# Binding a strand edge of CcmA

How do you hold on to the edge of a beta sheet? Its backbone groups need hydrogen-bond partners to replace water, while the oily side chains just behind them need cover. That is the problem facing our 63-residue minibinder. Its target is CcmA from Spirochaetia, a protein involved in cell shape determination. Every structure and change in binding here is computed, with nothing measured at the bench.

Here is the target: MQLTTILSEDIRFRGNLKFDHTLRINGSFQGTIQSTGELIIGADGKVEADIKTESMQLEGDLTGNVIAGKRISLRRTARMHGDLRCQELEIEAGSKFTGSCIMDNP

And here is the starting binder: NEKGFLQLILKQKYKEKDENGKVVKKSGLLIFDGEYEDKKEFEENVRFAKKFAKEAEEQFKNQ

Backbone model:
Amino acid sequence: MQLTTILSEDIRFRGNLKFDHTLRINGSFQGTIQSTGELIIGADGKVEADIKTESMQLEGDLTGNVIAGKRISLRRTARMHGDLRCQELEIEAGSKFTGSCIMDNP
Amino acid sequence: NEKGFLQLILKQKYKEKDENGKVVKKSGLLIFDGEYEDKKEFEENVRFAKKFAKEAEEQFKNQ
């Protein structure tokens, strides 16, 4: 079981964020995100950022471009605007995605 | 100097069980930085950084 750090829904940040484990964002963030771990954007999360990560799970609102080293997962409540690059893209029924995705061969 | 600079560094040490049930010590690192021309925005991000750091420490205690 990995450490999950939670950015609570009352918190609003603008800047540059880096981490090497699992971060769950339930609040608001604008800027850039760089991670070697997993990013989870919760259902109440509102993120406007350029993101580089290993994997990402989206349950909330994301505007921006995402480069994931492995996997991007769009959950049923997700609203995604922007471009994605990953090896695997999972999309649950109900999610909304506007943009393009380039999928790298494994 | 009209710009504000904020940096938050969180290093959290924790214990978890590996695949064999053995407890191992691990750490996580999070770095947040920001530069703000607006004083109100700077003060808001400082306030939120303090709240985040306090909440992250409490999350570690409960794990």

The binder's second strand pairs with the target's edge, from Arg14 to Asp20. Its helix lies across target Ile11 and Phe13, and its first strand runs beside the target's N-terminus. We compare each variant with the best so far, the working design, and carry substitutions forward only when they improve on it.

## The strands and the middle of the helix

Variant Leu30 to Asp is annotated as sharply affinity-lowering in the prediction. Leu30, on the binder's second strand, nestles against target Leu17, Phe19 and Leu23. With aspartate, the binder can no longer be placed reliably. The likely reason is the cost of burying a charge among hydrophobic side chains.

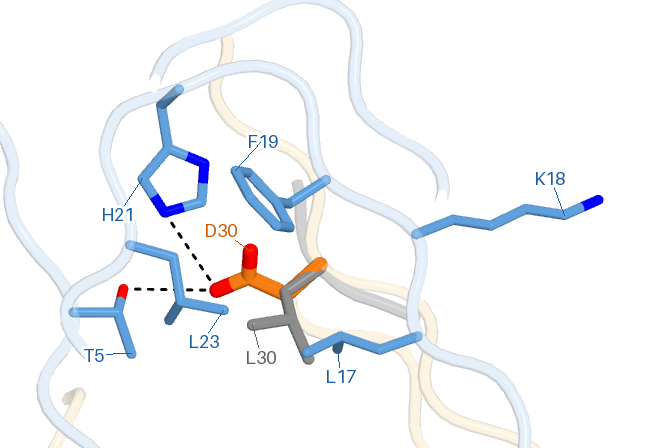
Binder Leu30 to Asp, with the old side chain gray, the new one orange, and target residues including Leu17, Phe19 and Leu23 blue. In every panel, a dashed line is a polar contact in that particular model; the description keeps to bonds found in a majority of the models.

Assuming the binder acquires Tyr14 to Phe, the complex is expected to be about as stable as before. Either ring, on the first strand, rests against target Leu3, so the hydroxyl seems dispensable. Elsewhere, binder Glu55 comes near the like charge of target Asp10, at no evident net cost. We keep tyrosine.

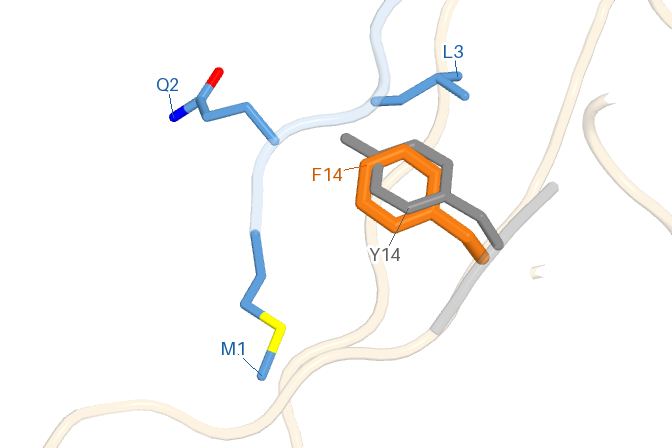
Binder Tyr14 to Phe, beside target Met1, Gln2 and Leu3.

The Phe48 to Arg variant of the binder loses a great deal of predicted affinity. From the helix, Phe48 covers target Ile11, Arg12 and Phe13. Arginine leaves us without a trustworthy bound arrangement, so we can only infer that a flexible, positive side chain covers this patch poorly and may repel target Arg12.

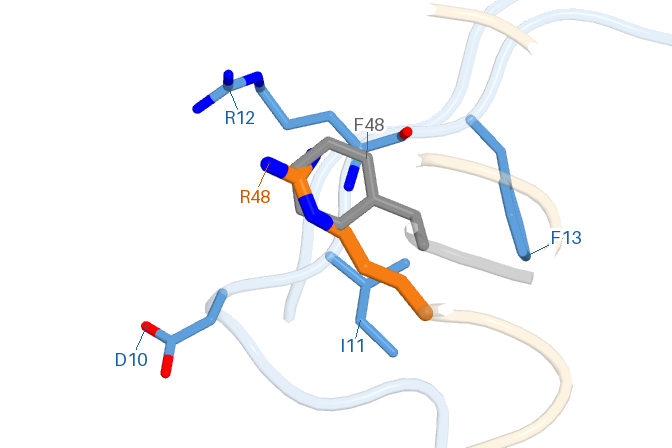
Binder Phe48 to Arg, laid onto the earlier design's pose, with target Asp10, Ile11, Arg12 and Phe13.

The thing to know about Glu16 to Gln is that it leaves the modelled interaction essentially alone. Before and after, this first-strand residue only grazes target Met1 and Gln2, so its charge probably has little to contribute. Glutamate stays.

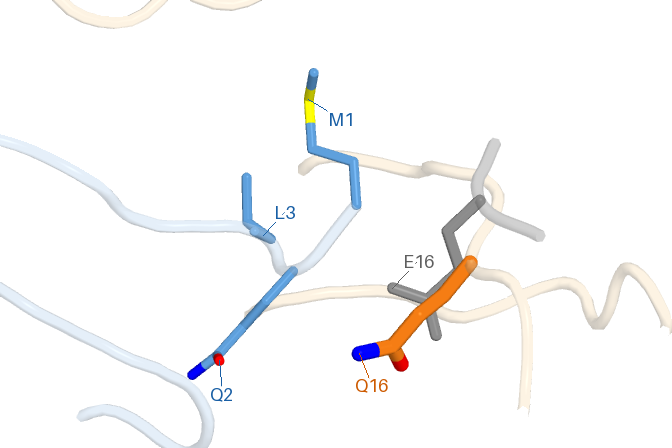
Binder Glu16 to Gln, near target Met1, Gln2 and Leu3.

## Along the helix face

Incorporating Asn45 to Gln is predicted to boost affinity. Asn45, on the binder's helix, hydrogen-bonds to the backbone of target Arg14. Glutamine, one methylene longer, keeps that bond, reaches the backbone of target Arg12 as well, and leans on Phe13. That reach plausibly outweighs the packing lost between binder Glu41 and target Arg14. Gln45 joins the working design.

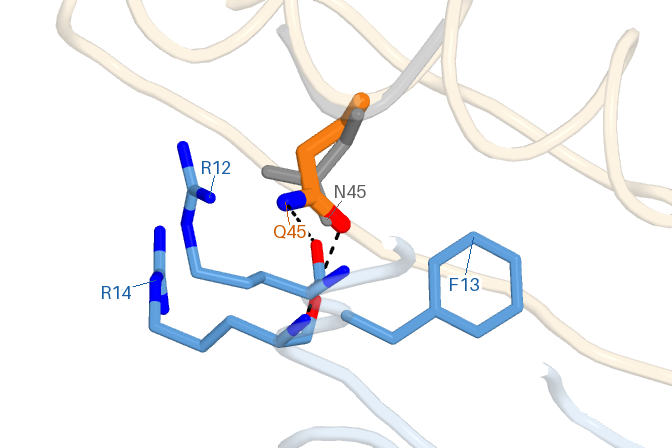
Binder Asn45 to Gln, with target Arg12, Phe13 and Arg14.

Variant Phe48 to His comes out of the calculation as affinity-preserving. Histidine covers target Ile11, Arg12 and Phe13 as phenylalanine does, and adds a hydrogen bond to the Arg12 backbone. Set beside the arginine result, this suggests that a flat ring suits the position, even a polar one. With no clear gain, Phe48 remains.

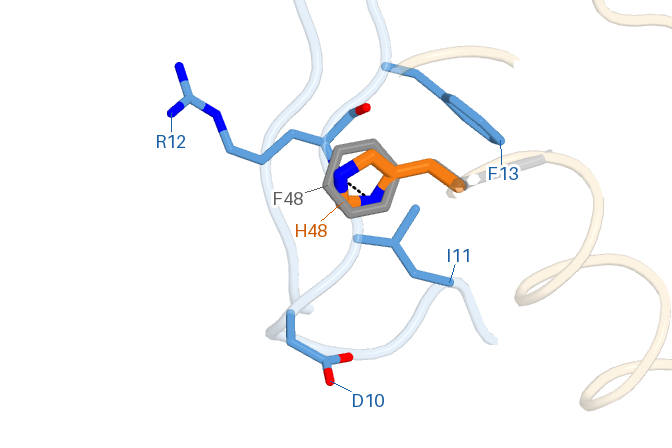
Binder Phe48 to His, with target Asp10, Ile11, Arg12 and Phe13.

If the binder acquires Gln45 to Ile, the predicted complex is far less stable. Isoleucine still touches target Phe13, but its side chain cannot bond to the backbone of Arg12 or Arg14. The neighbours shift too: binder Asp33 and Tyr36 lose hydrogen bonds to target Asn16 and Arg14 respectively, while binder Glu35 and Glu37 gain salt bridges to Arg14. Those charge pairs apparently cannot make up for the losses.

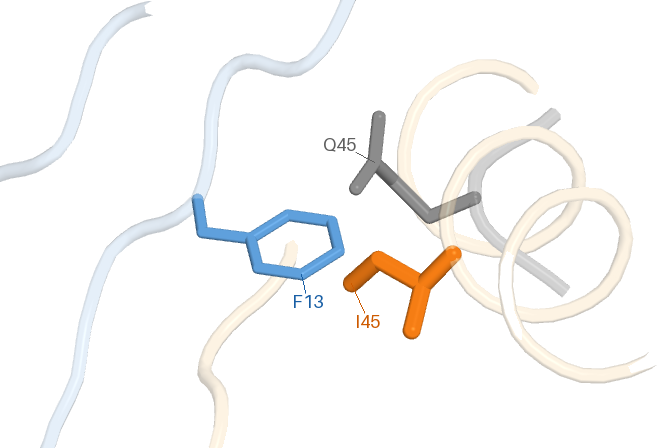
Binder Gln45 to Ile beside target Phe13, with the old binder laid onto the new pose.

The Glu55 to Tyr variant roughly keeps its computed affinity. Farther along the helix, glutamate's hydrogen bond to target Ser8 gives way to a ring that lies over Ser8, Asp10 and Ile11 and bonds to Asp10. Binder Gln59 gains a bond to the backbone of target Thr4, while binder Lys51 leaves target Ile11. The exchanges seem to cancel, and we keep Glu55.

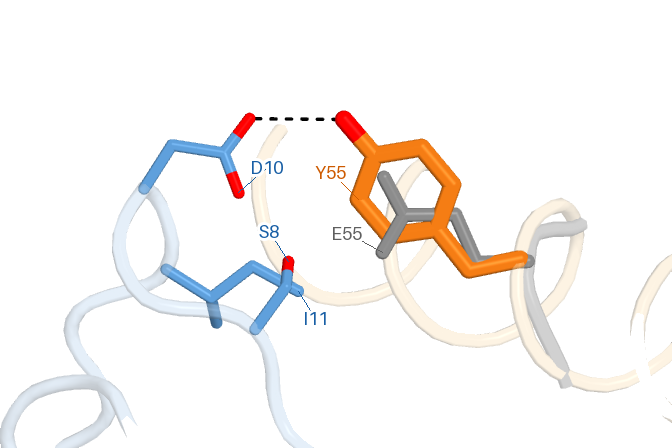
Binder Glu55 to Tyr, with target Ser8, Asp10 and Ile11.

## Side chains of the pairing strand

What you should know about Phe32 to Tyr is that it greatly weakens the predicted interaction. Binder Phe32 sits among target Phe13, Arg14, Gly15, Leu17 and Phe29. Tyrosine loses touch with Gly15 and bonds to the Arg14 backbone, while binder Tyr36 loses its own bond there and binder Asp33 loses its side-chain bond to target Asn16. The hydroxyl may be unsettling a close fit, and a new salt bridge from binder Glu37 to target Arg14 does not rescue it.

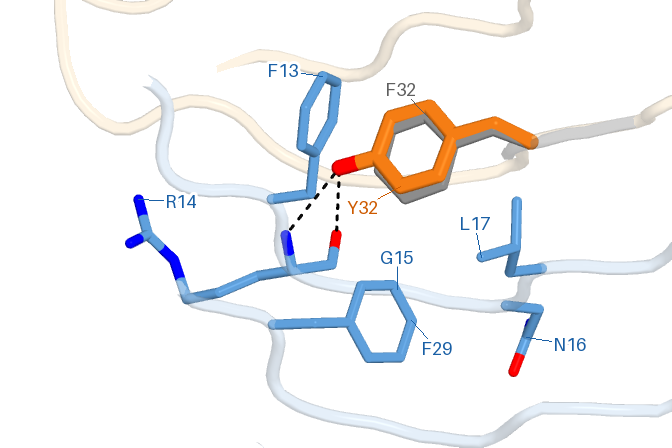
Binder Phe32 to Tyr, among target Phe13, Arg14, Gly15, Asn16, Leu17 and Phe29.

Incorporating Gly28 to Ala raises the expected affinity. Glycine only skims target Leu3, Asp20 and His21, whereas alanine settles against His21. Its methyl group probably fills a small gap, and may also steady the binder's strand. We carry Ala28 forward alongside Gln45.

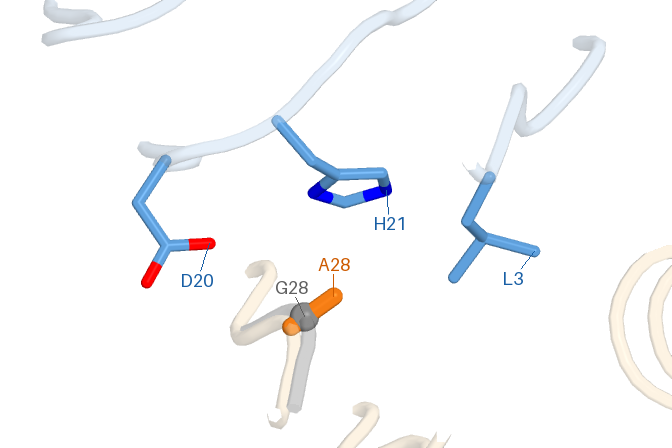
Binder Gly28 to Ala, with target Leu3, Asp20 and His21.

## The target's stretch from Asp10 to Asn16

Variant Lys51 to Phe is predicted to be strongly affinity-lowering. Lys51, on the binder's helix, lies against target Ile11, but phenylalanine finds no lasting contact with the target. In the starting complex the lysine also pairs with target Asp10, so its charge may matter. The contacts only partly explain so large a drop.

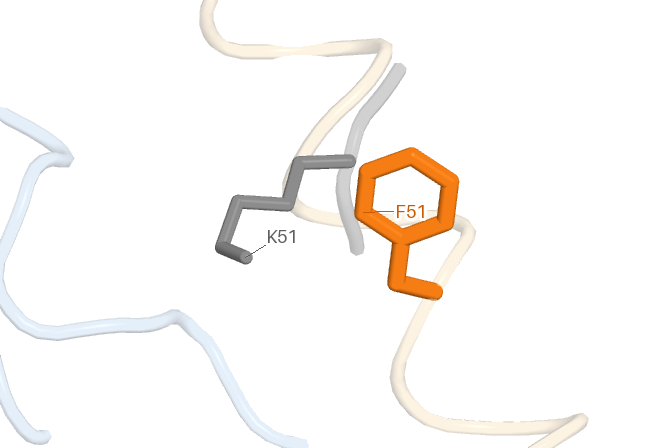
Binder Lys51 to Phe, with the old binder laid onto the new pose and no target residue near enough to draw.

Assuming the binder takes on Phe48 to Trp, the modelled complex is about as stable as before. The larger ring still covers target Ile11, Arg12 and Phe13 and extends to Asp10, while binder Glu44 loses a salt bridge to target Arg12. Again a ring seems to suffice, and again we keep phenylalanine.

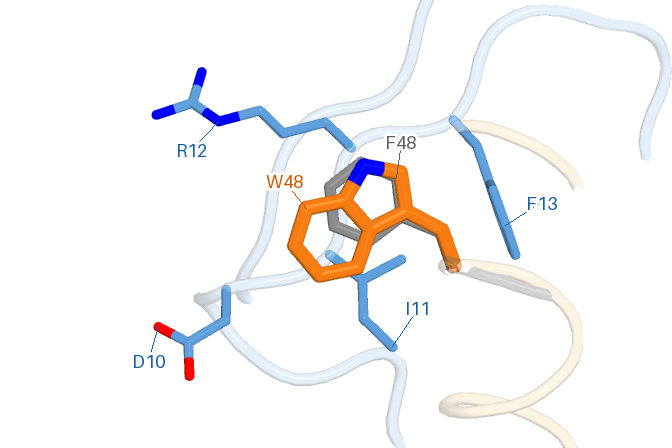
Binder Phe48 to Trp, with target Asp10, Ile11, Arg12 and Phe13.

The Asp33 to Ile variant holds on to its predicted affinity. Binder Asp33 bonds to target Asn16 through both backbone and side chain. Isoleucine retains only the backbone pairing, which appears to be enough. The working design is unchanged.

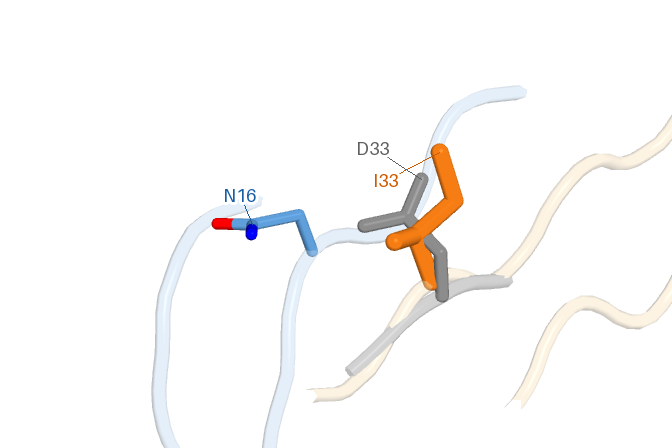
Binder Asp33 to Ile, opposite target Asn16.

## The target's N-terminus and strand edge

The thing to know about Gly4 to Tyr together with Phe60 to Ala is that the pair strengthens the computed interaction. Binder position 4 makes no persistent target contact either way, and position 60, on the helix, only brushes target Leu3 before and after. Binder Glu16 does now rest on target Met1, but the contacts offer no clear explanation, and we cannot credit either substitution alone. Both enter the working design.

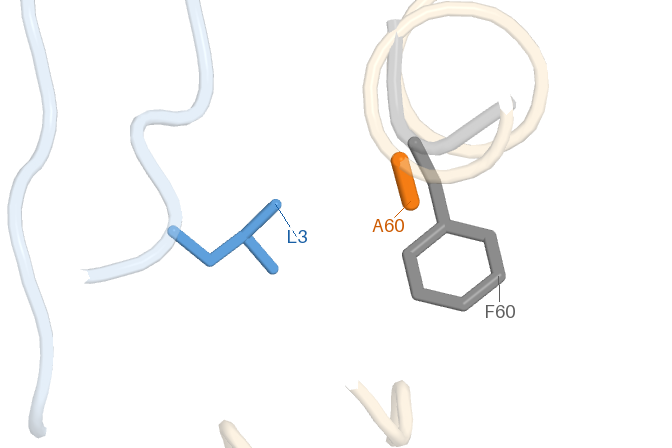
Binder Phe60 to Ala, near target Leu3.

Incorporating Ile31 to Thr along with Phe48 to His is not expected to alter affinity appreciably. Threonine preserves isoleucine's backbone pairing with target Lys18. Histidine covers the same patch as phenylalanine and bonds to the backbone of target Asp10 and Arg12, while the salt bridge from binder Glu44 to Arg12 disappears. Strand pairing and ring cover both survive, which may explain the even result. We adopt neither substitution.

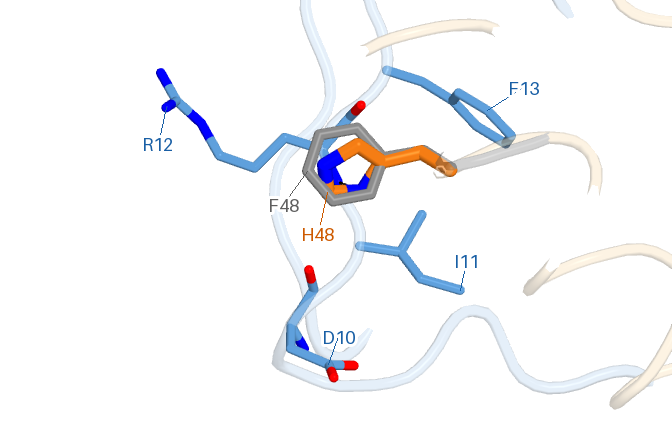
Binder Phe48 to His, shown with target Asp10, Ile11, Arg12 and Phe13.

Variant Glu44 to Trp is annotated as affinity-preserving in the prediction. The helix gives up its salt bridge to target Arg12, and tryptophan finds no stable partner on the target. Meanwhile, binder Phe52 gains contact with target Leu23. Either the bridge is worth little or that contact offsets its loss. Glu44 stays.

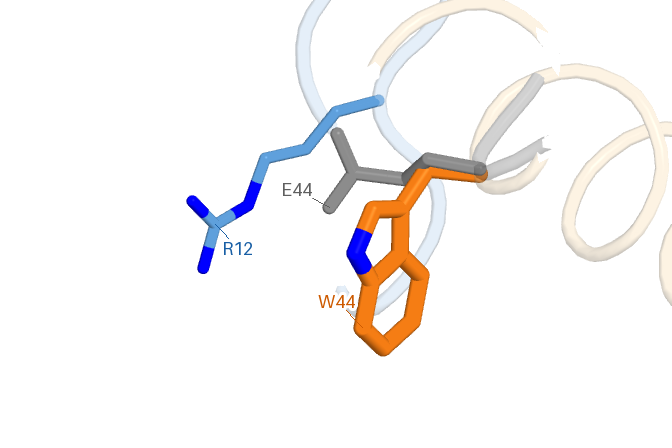
Binder Glu44 to Trp, near target Arg12.

Should the binder acquire Lys15 to Gln, the complex is predicted to be about equally stable. This first-strand lysine has only a glancing contact with target Met1, and glutamine has none that lasts. There seems little to lose or gain, and we keep lysine.

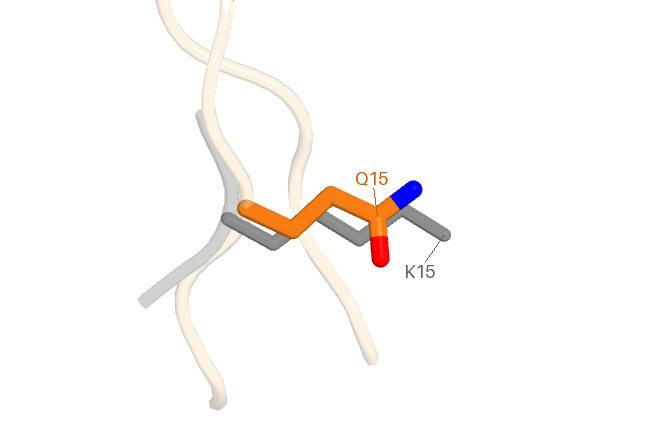
Binder Lys15 to Gln, with no target residue close enough to show.

The Asp33 to Gln variant keeps its modelled affinity. Like isoleucine, glutamine drops the side-chain bond to target Asn16 and retains the backbone pairing. Charged, hydrophobic and neutral polar residues all fare alike here, which suggests that the main chain does the work. Asp33 remains.

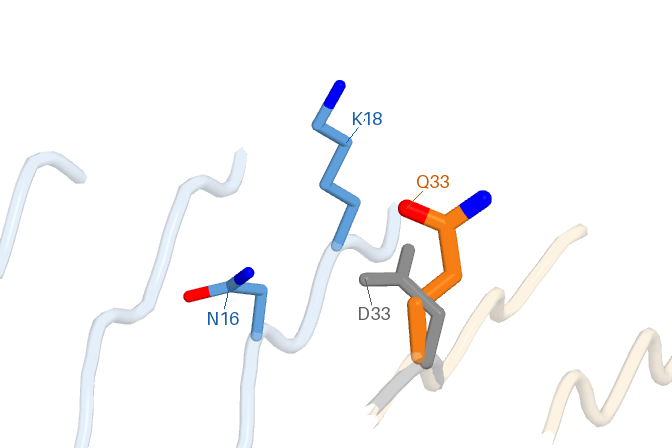
Binder Asp33 to Gln, with target Asn16 and Lys18.

## What this site asks of a binder

The best design overall combines Asn45 to Gln, Gly28 to Ala, Gly4 to Tyr and Phe60 to Ala. It is predicted to bind far better than the start, and its interface is modelled with confidence.

Here is its sequence: NEKYFLQLILKQKYKEKDENGKVVKKSALLIFDGEYEDKKEFEEQVRFAKKFAKEAEEQAKNQ

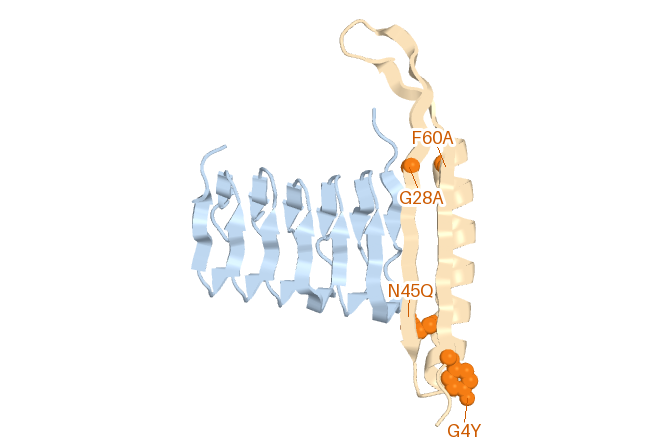
The whole final complex, with the target pale blue, the binder pale orange, and side chains that differ from the start as orange spheres.

So what do the predictions favor? First, they favor a strand whose backbone pairs with target Asn16, Lys18 and Asp20, with hydrophobic Leu30 and Phe32 on the binder covering the surface around target Leu17. Binder position 33 accepts varied side chains, and at position 28, alanine against target His21 does better than glycine.

Second, they favor a helix with an aromatic ring at position 48 over target Ile11 to Phe13, a glutamine at 45 that reaches the target backbone, and lysine rather than phenylalanine at 51. Binder Phe52 also lies on the hydrophobic surface, though no variant tests it. Binder Tyr4 and Ala60 are favored as a pair, for reasons that remain unclear.

On the binder, the predictions argue against aspartate at 30, arginine at 48, a hydroxyl on the ring at 32, and trading the amide at 45 for a branched hydrocarbon. Extra hydrogen bonds and salt bridges do not reliably help. What the predictions favor is close cover for the target's oily side chains, with partners kept in place for its backbone.